A leucine in the last helix of the target, a cyanobacterial protein with a class A beta-lactamase catalytic domain, stood out among the largely polar residues of the binding site. Glutamines, a histidine and a lysine shared its helix, and the C-terminal tail and a short loop lay nearby. The binder was a 121-residue nanobody, numbered here sequentially along its chain. All structures and binding effects were predicted rather than measured, and may be mistaken.

Target sequence: MRGNDPKNPIRNKIITEQAARLMYEIITGQAISPESSQEMRYYLNRINMMQDGSWKNIDPDQGQGHFNPIKGFFGEYFANSDPKNIKEFASKAGWTSDSRSEVAYINDGQVAYILAVFTQDATYAQNWQIFPKISELVYQKMQQIHLKYNTP

Starting nanobody: QVQLQESGGGLVQAGGSLRLSCAASGTTVSDYINGWYRQAPGKEREFVAAISRNGITAYADSVKGRFTISRDNAKNTVYLQMNSLKPEDTAVYYCAVIENDGYTFKDKFYWGQGTQVTVSS

Predicted complex (target, then binder):
């Protein structure tokens, strides 16, 4: 029996934290320079395709750089619920046969947060519902915290 | 001008129920967070319940399971259903429309005039 590290949990934790920190630096203008941060933020921004519905036209089966950053990821929850109320959604997502990962910045005008989830498990990588459901759960909790602790 | 008009308060015996209403004008309640707060004599105003733009709710621990916030967008009205009332629920209840932006996180509260709820033993 291997010890308590069967799936490289330390490496996965470090990668997730580093991705979240980089997103934080981009959003706050601290990644390399304010200008570089703004450019990276622009290219990571998915809000237009989320709000105008064009994300539905990206066919992931074409394989030729037709990566869909919304379908099967955090943004799909927002795109299917109330996308007009999302002020910013910036994300970087990745998917292989045995991994699915995303780091995102979400701002709906009421709450703003960074969510990073990295998985290395073929069951989770092939389940297109998991990341949208995680996104929904986290969003609901962040809203509830804001509602309860937002005092005059 | 945002105006909020509460109604439905009154005197009720412990274990009873009341439904508070907050009719809004000059704003659309579904565009904002809506909340209920209460203030007992000699105490600070405290959070009771709130509902987000997309219907997510939160409650103070002392009222969870007994109170329900809801919204009727067609009537531009927010409700607080209060069941299993206790004497410690006695307070002036204020409706709030809560405006924020995601950058400053400084919310602006628009308050109603308040409605008295008195729960007798």
């Amino acid at each position: 029996m291997r010890g308590n590290d069967p799936k490289n949990p330390i490496r996965n934790k470090i990668i997730t934290e580093q991705a979240a920190r980089l997103m934080y630096e981009i959003i706050t203008g601290q990644a390399i320079s304010p200008e570089s941060s703004q450019e990276m933020r622009y290219y990571l921004n998915r809000i237009n395709m989320m709000q105008d519905g064009s994300w539905k036209n990206i066919d992931p089966d074409q394989g030729q750089g037709h990566f869909n950053p919304i379908k099967g990821f955090f943004g799909e929850y927002f795109a299917n619920s109330d996308p007009k109320n999302i002020k910013e959604f910036a994300s970087k997502a990745g998917w292989t046969s045995d991994s699915r990962s995303e780091v995102a910045y979400i701002n709906d005008g009421q709450v703003a947060y960074i969510l990073a989830v990295f998985t290395q498990d073929a069951t989770y990588a092939q389940n297109w519902q998991i990341f949208p459901k995680i996104s929904e759960l986290v969003y609901q909790k962040m809203q509830q915290i804001h509602l309860k602790y937002n005092t005059p | 001008q945002v105006q909020l008009q509460e109604s439905g308060g009154g005197l009720v015996q412990a274990g009873g129920s009341l439904r508070l209403s907050c009719a809004a004008s000059g704003t659309t309640v579904s565009d904002y967070i809506n909340g209920w707060y209460r203030q007992a004599p000699g105490k600070e105003r405290e959070f009771v319940a709130a509902i987000s733009r997309n219907g997510i709710t939160a409650y103070a621990d002392s009222v969870k399971g007994r109170f329900t916030i809801s919204r009727d967008n067609a009537k531009n009205t927010v409700y607080l259903q209060m069941n299993s009332l206790k004497p410690e629920d006695t307070a002036v209840y204020y409706c709030a429309v809560i405006e924020n932006d995601g950058y400053t996180f400084k919310d602006k509260f628009y308050w109603g005039q308040g409605t008295q709820v008195t729960v007798s033993s």

At the start, nanobody residues I33, F47, A50, S52 and A58 surrounded that leucine, L147. CDR2 lay along the target's helix, while CDR3 reached both the D108–V111 loop and the N150–P152 tail. Each candidate was made from the working design, the best found up to that point, and compared with it.

## Candidate 1: I33L

The CDR1 edit I33L was predicted to diminish binding sharply. I33 had packed against the target's Q110 and L147, whereas the leucine variant could not be placed reliably on the target. The two side chains are equally large and similarly hydrophobic, which suggested that shape mattered, perhaps the branch that isoleucine carries next to its backbone.

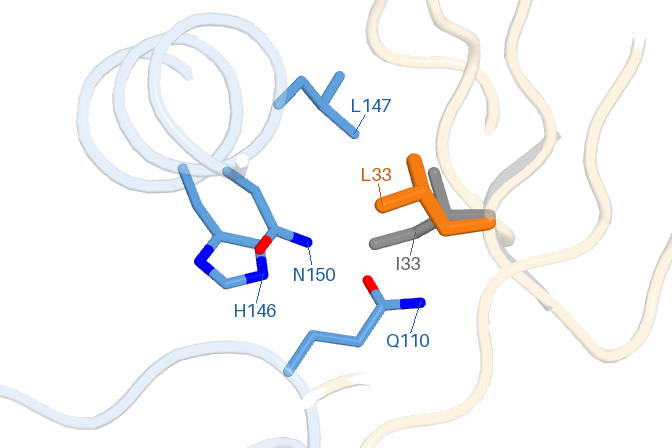
I33L overlaid on the earlier pose near target Q110, H146, L147 and N150, with the old side chain gray, the new one orange and target residues blue. These views use one predicted model apiece and draw its polar contacts as dashes; some don't hold up in repeat predictions, and the text doesn't count them.

## Candidate 2: G102T and F109L

With G102T and F109L, both in CDR3, computed binding fell steeply. G102 had formed a backbone-to-backbone hydrogen bond with the target's G109, and F109 had rested on the tail from N150 to P152. No dependable model of the new complex emerged. Losing a flat ring against the tail was a plausible cause, although the threonine's share could not be separated.

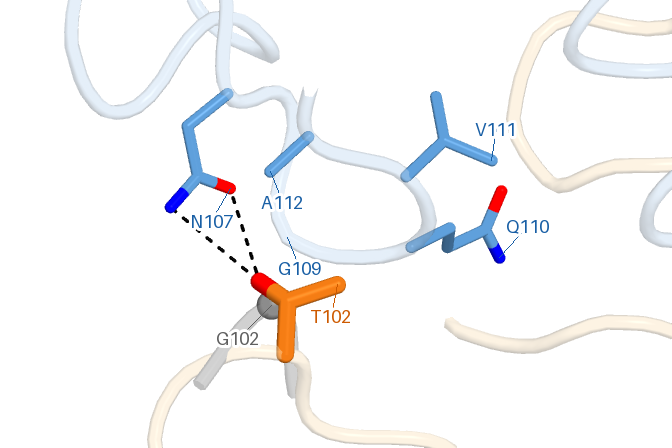
G102T beside target N107 and G109–A112.

## Candidate 3: T57Y

T57Y, in CDR2, left the ranking about where it was, and the edit was not kept. Threonine and tyrosine made the same hydrogen bond to the target's Q144. Because that bond came from the nanobody's backbone, the side chain apparently had little bearing on it.

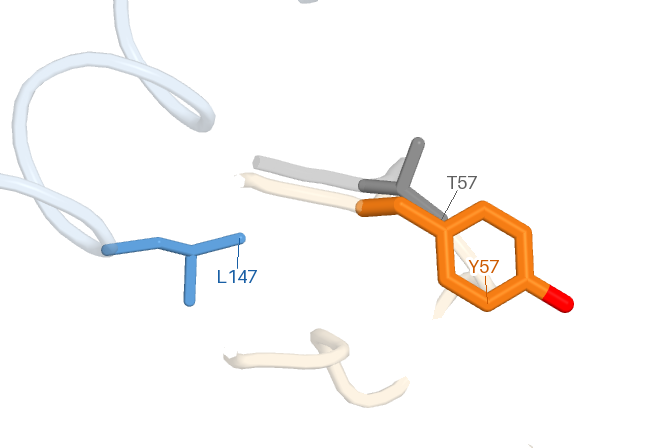
T57Y shown with target L147.

## Candidate 4: I33H and N100H

A candidate carrying I33H in CDR1 and N100H in CDR3 ranked lower, and its position on the target was uncertain. I33 had offered a nonpolar surface to the target's Q110 and L147, while N100 had packed on Q110 and hydrogen-bonded to the backbone of G109. A polar ring may have suited L147 poorly, but either histidine could have been responsible.

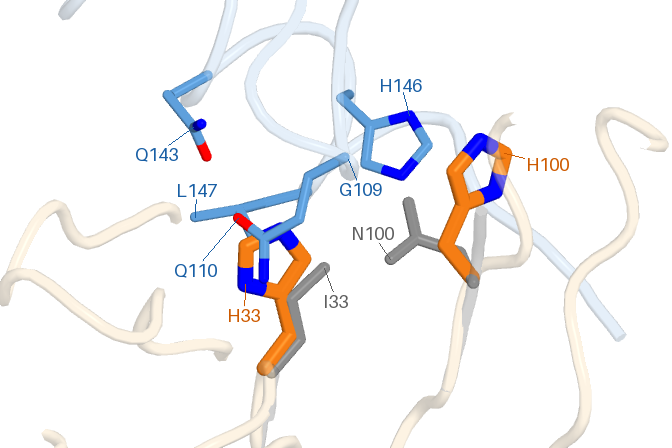
I33H and N100H overlaid on the earlier pose among target G109, Q110, Q143, H146 and L147.

## Candidate 5: D31T and D107Y

Pairing D31T in CDR1 with D107Y in CDR3 was predicted to destabilize the complex severely. D31 had made no lasting contact, but D107 had hydrogen-bonded to the target's H146 and N150. The variant gave no trustworthy pose. Suspicion fell mainly on the tyrosine, whose bulky ring may not have fitted where a small carboxylate had sat.

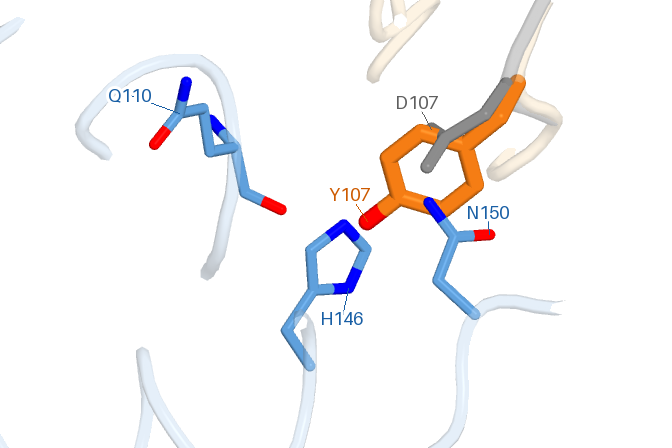
D107Y overlaid on the earlier pose beside target Q110, H146 and N150.

## Candidate 6: F109Y

F109Y, in CDR3, made no real difference to computed binding and was set aside. The ring still lay on the target's T151 and P152, and the tyrosine now hydrogen-bonded to the backbone of N150. However, framework Y37 lost its own bond to that backbone and packed on P152 instead, and the nanobody's N54 lost its bond to target Y139. The gains and losses seemed to cancel.

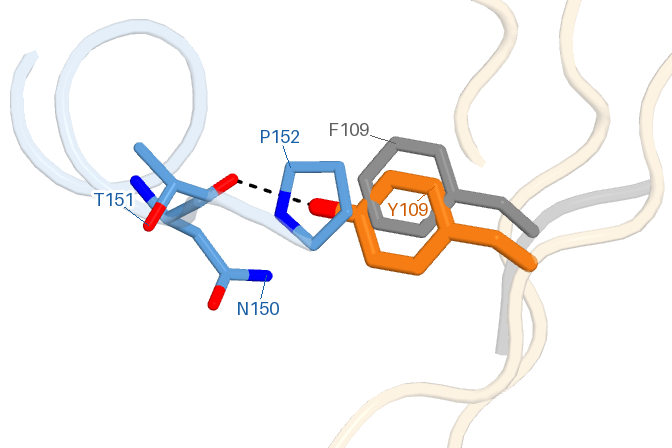
F109Y against target N150, T151 and P152.

## Candidate 7: A50W and S52R

The CDR2 edits A50W and S52R gave what was expected to be a much weaker binder, with no well-defined placement. Both original residues were small and packed directly on the target's L147. Tryptophan and arginine probably left too little room for the helix to approach, though neither was tested alone.

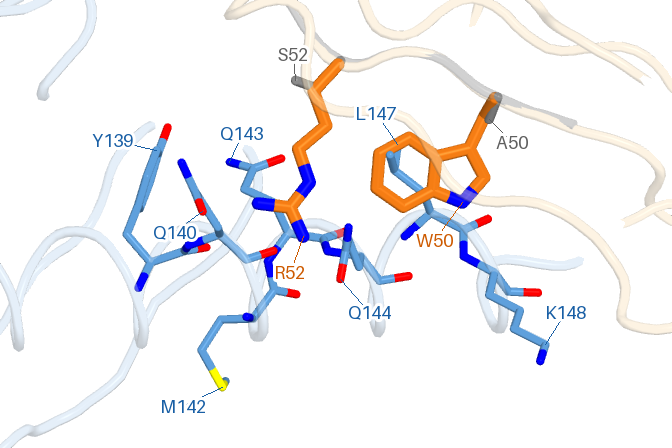
A50W and S52R overlaid on the earlier pose along the target helix from Y139 to K148.

## Candidate 8: T57Y and Y59W

Combining T57Y with Y59W in CDR2 produced a similar ranking, so the working design stood. Y57 lost the backbone bond to the target's Q144, and W59, like the tyrosine before it, only grazed K148. Elsewhere, the nanobody's S52 and R53 gained hydrogen bonds to target Q143 and Q110, while N100 lost its bond to G109. The larger rings themselves added almost no contact.

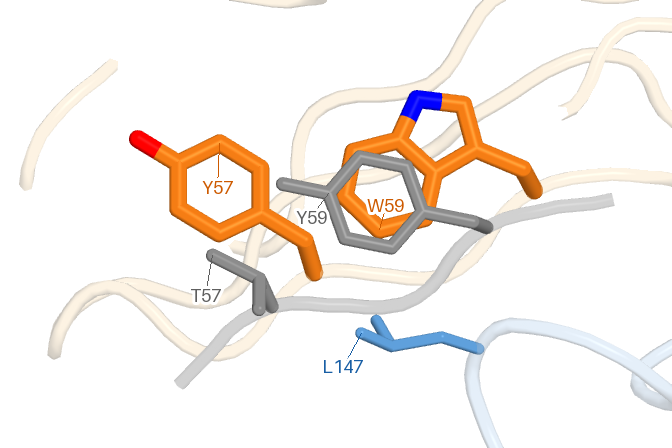
T57Y and Y59W shown with target L147.

## Candidate 9: I56T and D107T

Computed binding held roughly steady with I56T in CDR2 and D107T in CDR3, and neither was retained. I56 had spanned the target's Y139, Q140, Q143 and Q144, whereas T56 packed on L147. T107 gave up the hydrogen bonds to H146 and N150. Other bonds were lost too, but new contacts, including nanobody I33 with target H146 and R53 with G109 and Q110, may have compensated. An acid at position 107 was evidently not indispensable.

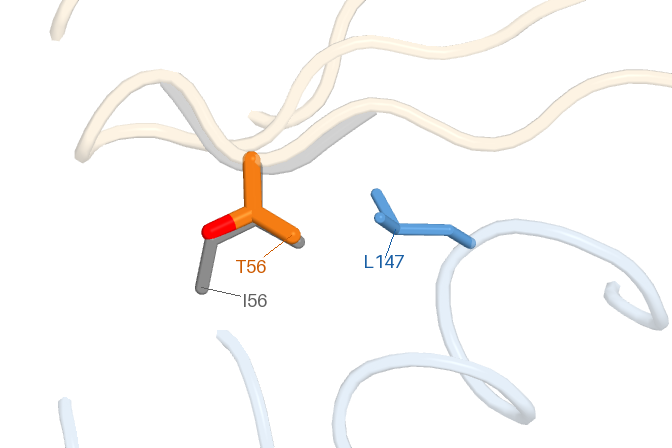
I56T near target L147, with the old binder overlaid on the new pose.

## Candidate 10: T57Y and F109I

When T57Y in CDR2 accompanied F109I in CDR3, the candidate ranked far lower. Neither the backbone bond from position 57 to the target's Q144 nor the packing of position 109 on the tail could be confirmed, since the pose was unreliable. T57Y alone had been neutral, which pointed to F109I. Along with the leucine and tyrosine variants, this suggested that the tail favored an aromatic ring, a common partner for proline.

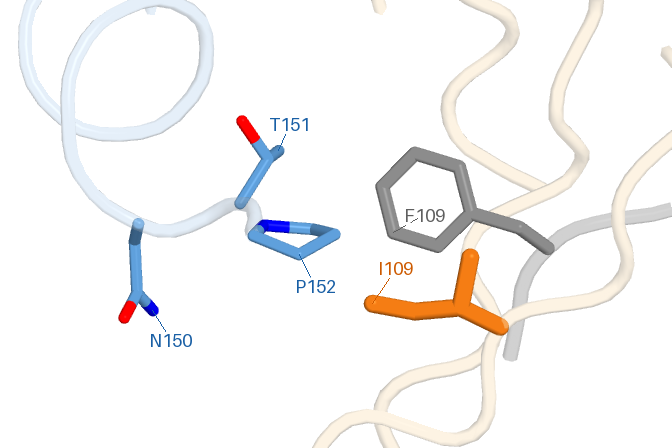
F109I against target N150, T151 and P152.

## Candidate 11: G102L and Y103E

The neighboring CDR3 edits G102L and Y103E were predicted to leave binding essentially unchanged and were not adopted. L102 packed on the target's G109 in place of the backbone hydrogen bond, and E103 lost the tyrosine's faint contact with N107. Position 102 could therefore accept a side chain, making F109L the likelier culprit in candidate 2.

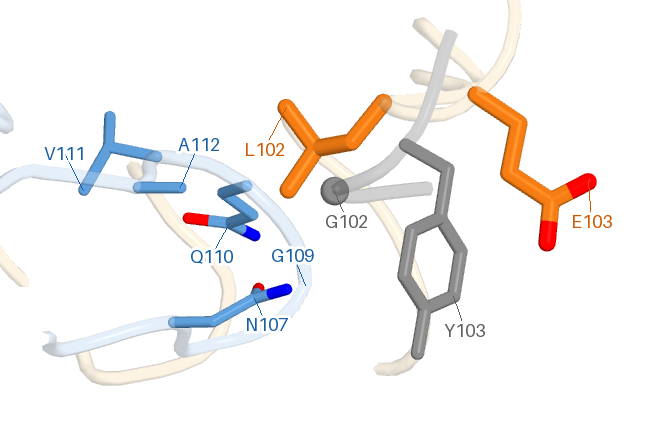
G102L and Y103E beside target N107 and G109–A112.

## Candidate 12: F105L

With F105L in CDR3, the candidate ranked about level with the working design and did not replace it. F105 had packed on the target's V111 and A112, but the leucine found no steady partner, and the nanobody's N100 lost its bond to G109. The contacts did not explain why these losses cost so little.

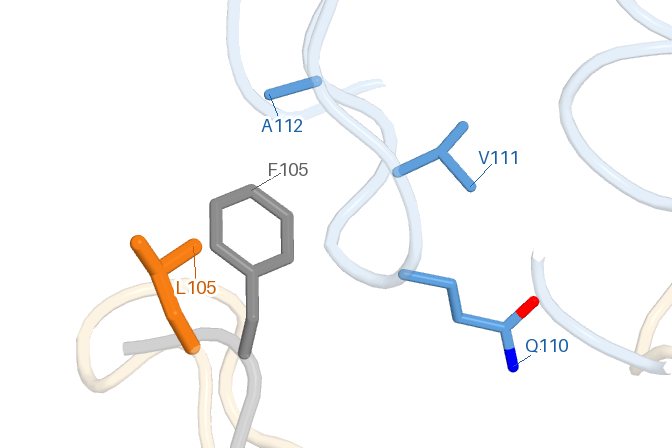
F105L near target Q110, V111 and A112.

## Candidate 13: I56V and F109W

Together, I56V in CDR2 and F109W in CDR3 were predicted to boost binding, and this candidate became the working design. The shorter V56 kept the target's Q143 and Q144 but released Y139 and Q140, while W109 covered the same three tail residues as phenylalanine. The nanobody's S52 gained a hydrogen bond to Q143, although Y37 and N54 lost theirs to N150 and Y139. A broader ring on the tail may have helped, as may a closer fit of CDR2, but neither edit was isolated.

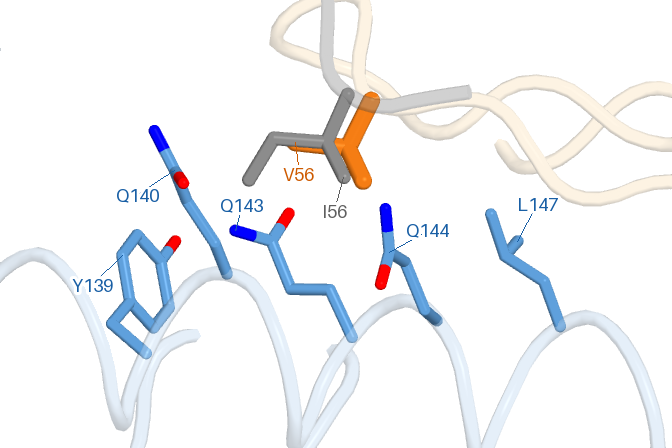
I56V beside target Y139, Q140, Q143, Q144 and L147.

## Candidate 14: Y32R and S52M

Adding Y32R in CDR1 and S52M in CDR2 sent computed binding far down and left the binding position unresolved. Y32 had only brushed the target's Q110, whereas S52 had packed on L147 and hydrogen-bonded to Q143. Methionine lacks the hydroxyl and needs more room. Both candidates that enlarged position 52 had thus fared badly, though each carried a second edit.

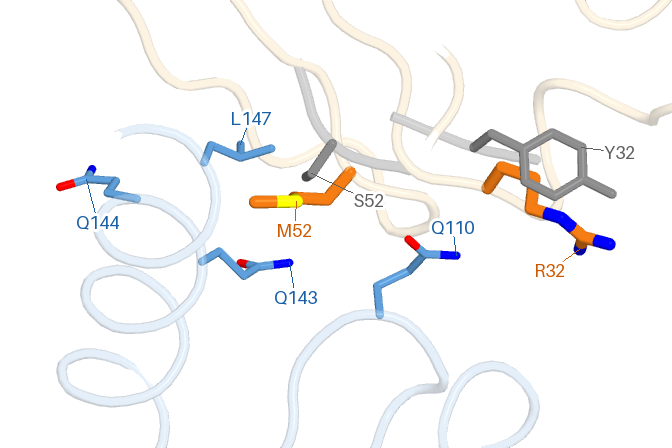
Y32R and S52M near target Q110, Q143, Q144 and L147.

## Candidate 15: V56A and F105Q

The candidate with V56A in CDR2 and F105Q in CDR3 was expected to be a far weaker binder, and no convincing complex was modelled. V56 had packed on the target's Q143 and Q144, and F105 on A112. Alanine may have been too small to cover the helix, or glutamine too polar for its patch; the pair did not distinguish these possibilities.

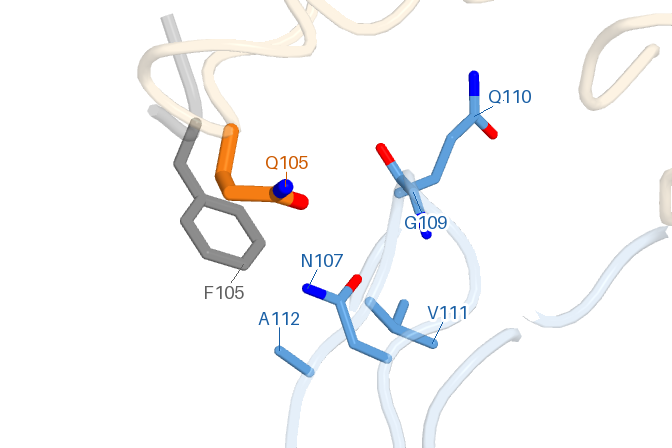
F105Q beside target N107 and G109–A112.

## Candidate 16: Y59E and D107E

Y59E in CDR2 and D107E in CDR3 were jointly predicted to stabilize the complex, and both entered the working design. By this stage D107 bonded only to the target's N150, while the longer glutamate reached H146 as well. E59 remained in marginal contact with K148, although its negative charge might have attracted the lysine. The extra hydrogen bond was the more visible explanation, but credit could not be assigned to one edit.

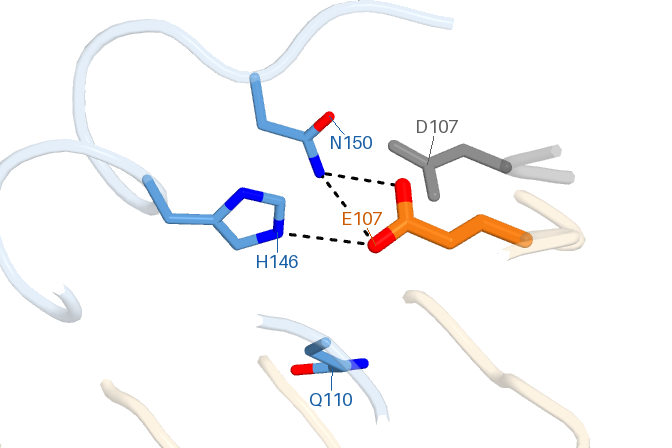
D107E beside target Q110, H146 and N150.

## Candidate 17: F105L

Made on the updated working design, the CDR3 edit F105L ranked higher and was kept. Phenylalanine had been touching the target's N107 and A112, whereas leucine settled along G109, Q110, V111 and A112. The nanobody's R53 and N54 also gained hydrogen bonds to Q110, while R53 lost one to N85. The same edit had been neutral in candidate 12, so its benefit apparently depended on the intervening edits, which may have changed how CDR3 met the loop.

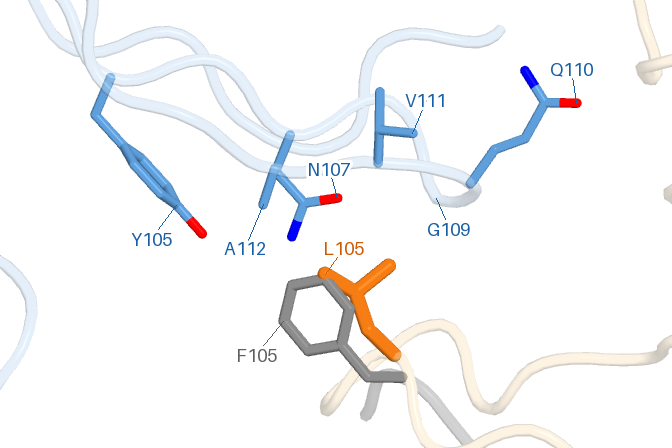
F105L among target Y105, N107 and G109–A112.

## The final design and the site's preferences

Candidate 17 was the best design overall. It carried I56V, Y59E, F105L, D107E and F109W, ranked far higher than the starting nanobody, and had a confidently predicted interface.

Final nanobody: QVQLQESGGGLVQAGGSLRLSCAASGTTVSDYINGWYRQAPGKEREFVAAISRNGVTAEADSVKGRFTISRDNAKNTVYLQMNSLKPEDTAVYYCAVIENDGYTLKEKWYWGQGTQVTVSS

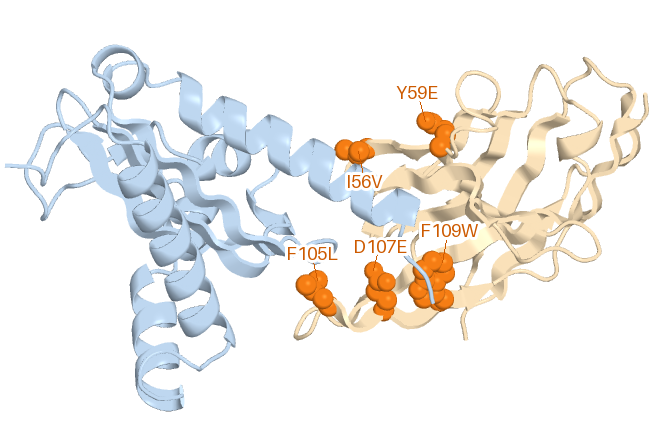
The final complex, with the target pale blue, the nanobody pale orange and side chains that differ from the start as orange spheres.

The predictions favored a close fit around the target's L147, with isoleucine at nanobody position 33, small residues at 50 and 52, and F47 and A58 completing the surround. Along the same helix, they favored a mid-sized branched side chain such as valine at 56, a serine at 52 bonding to Q143, and D61 in a salt bridge with K148.

At the target's tail, the preferred arrangement was an aromatic ring at nanobody position 109, with glutamate at 107 bridging H146 and N150. The target's loop was met by polar R53, N54 and N100 and, in the final setting, by leucine at 105. Positions 57, 59, 102 and 103 appeared more tolerant.

Bearing in mind that many edits came in pairs, the predictions argued against replacing I33, enlarging positions 50 or 52, putting a bulky ring at 107, using an aliphatic residue at 109, or combining alanine at 56 with a polar residue at 105.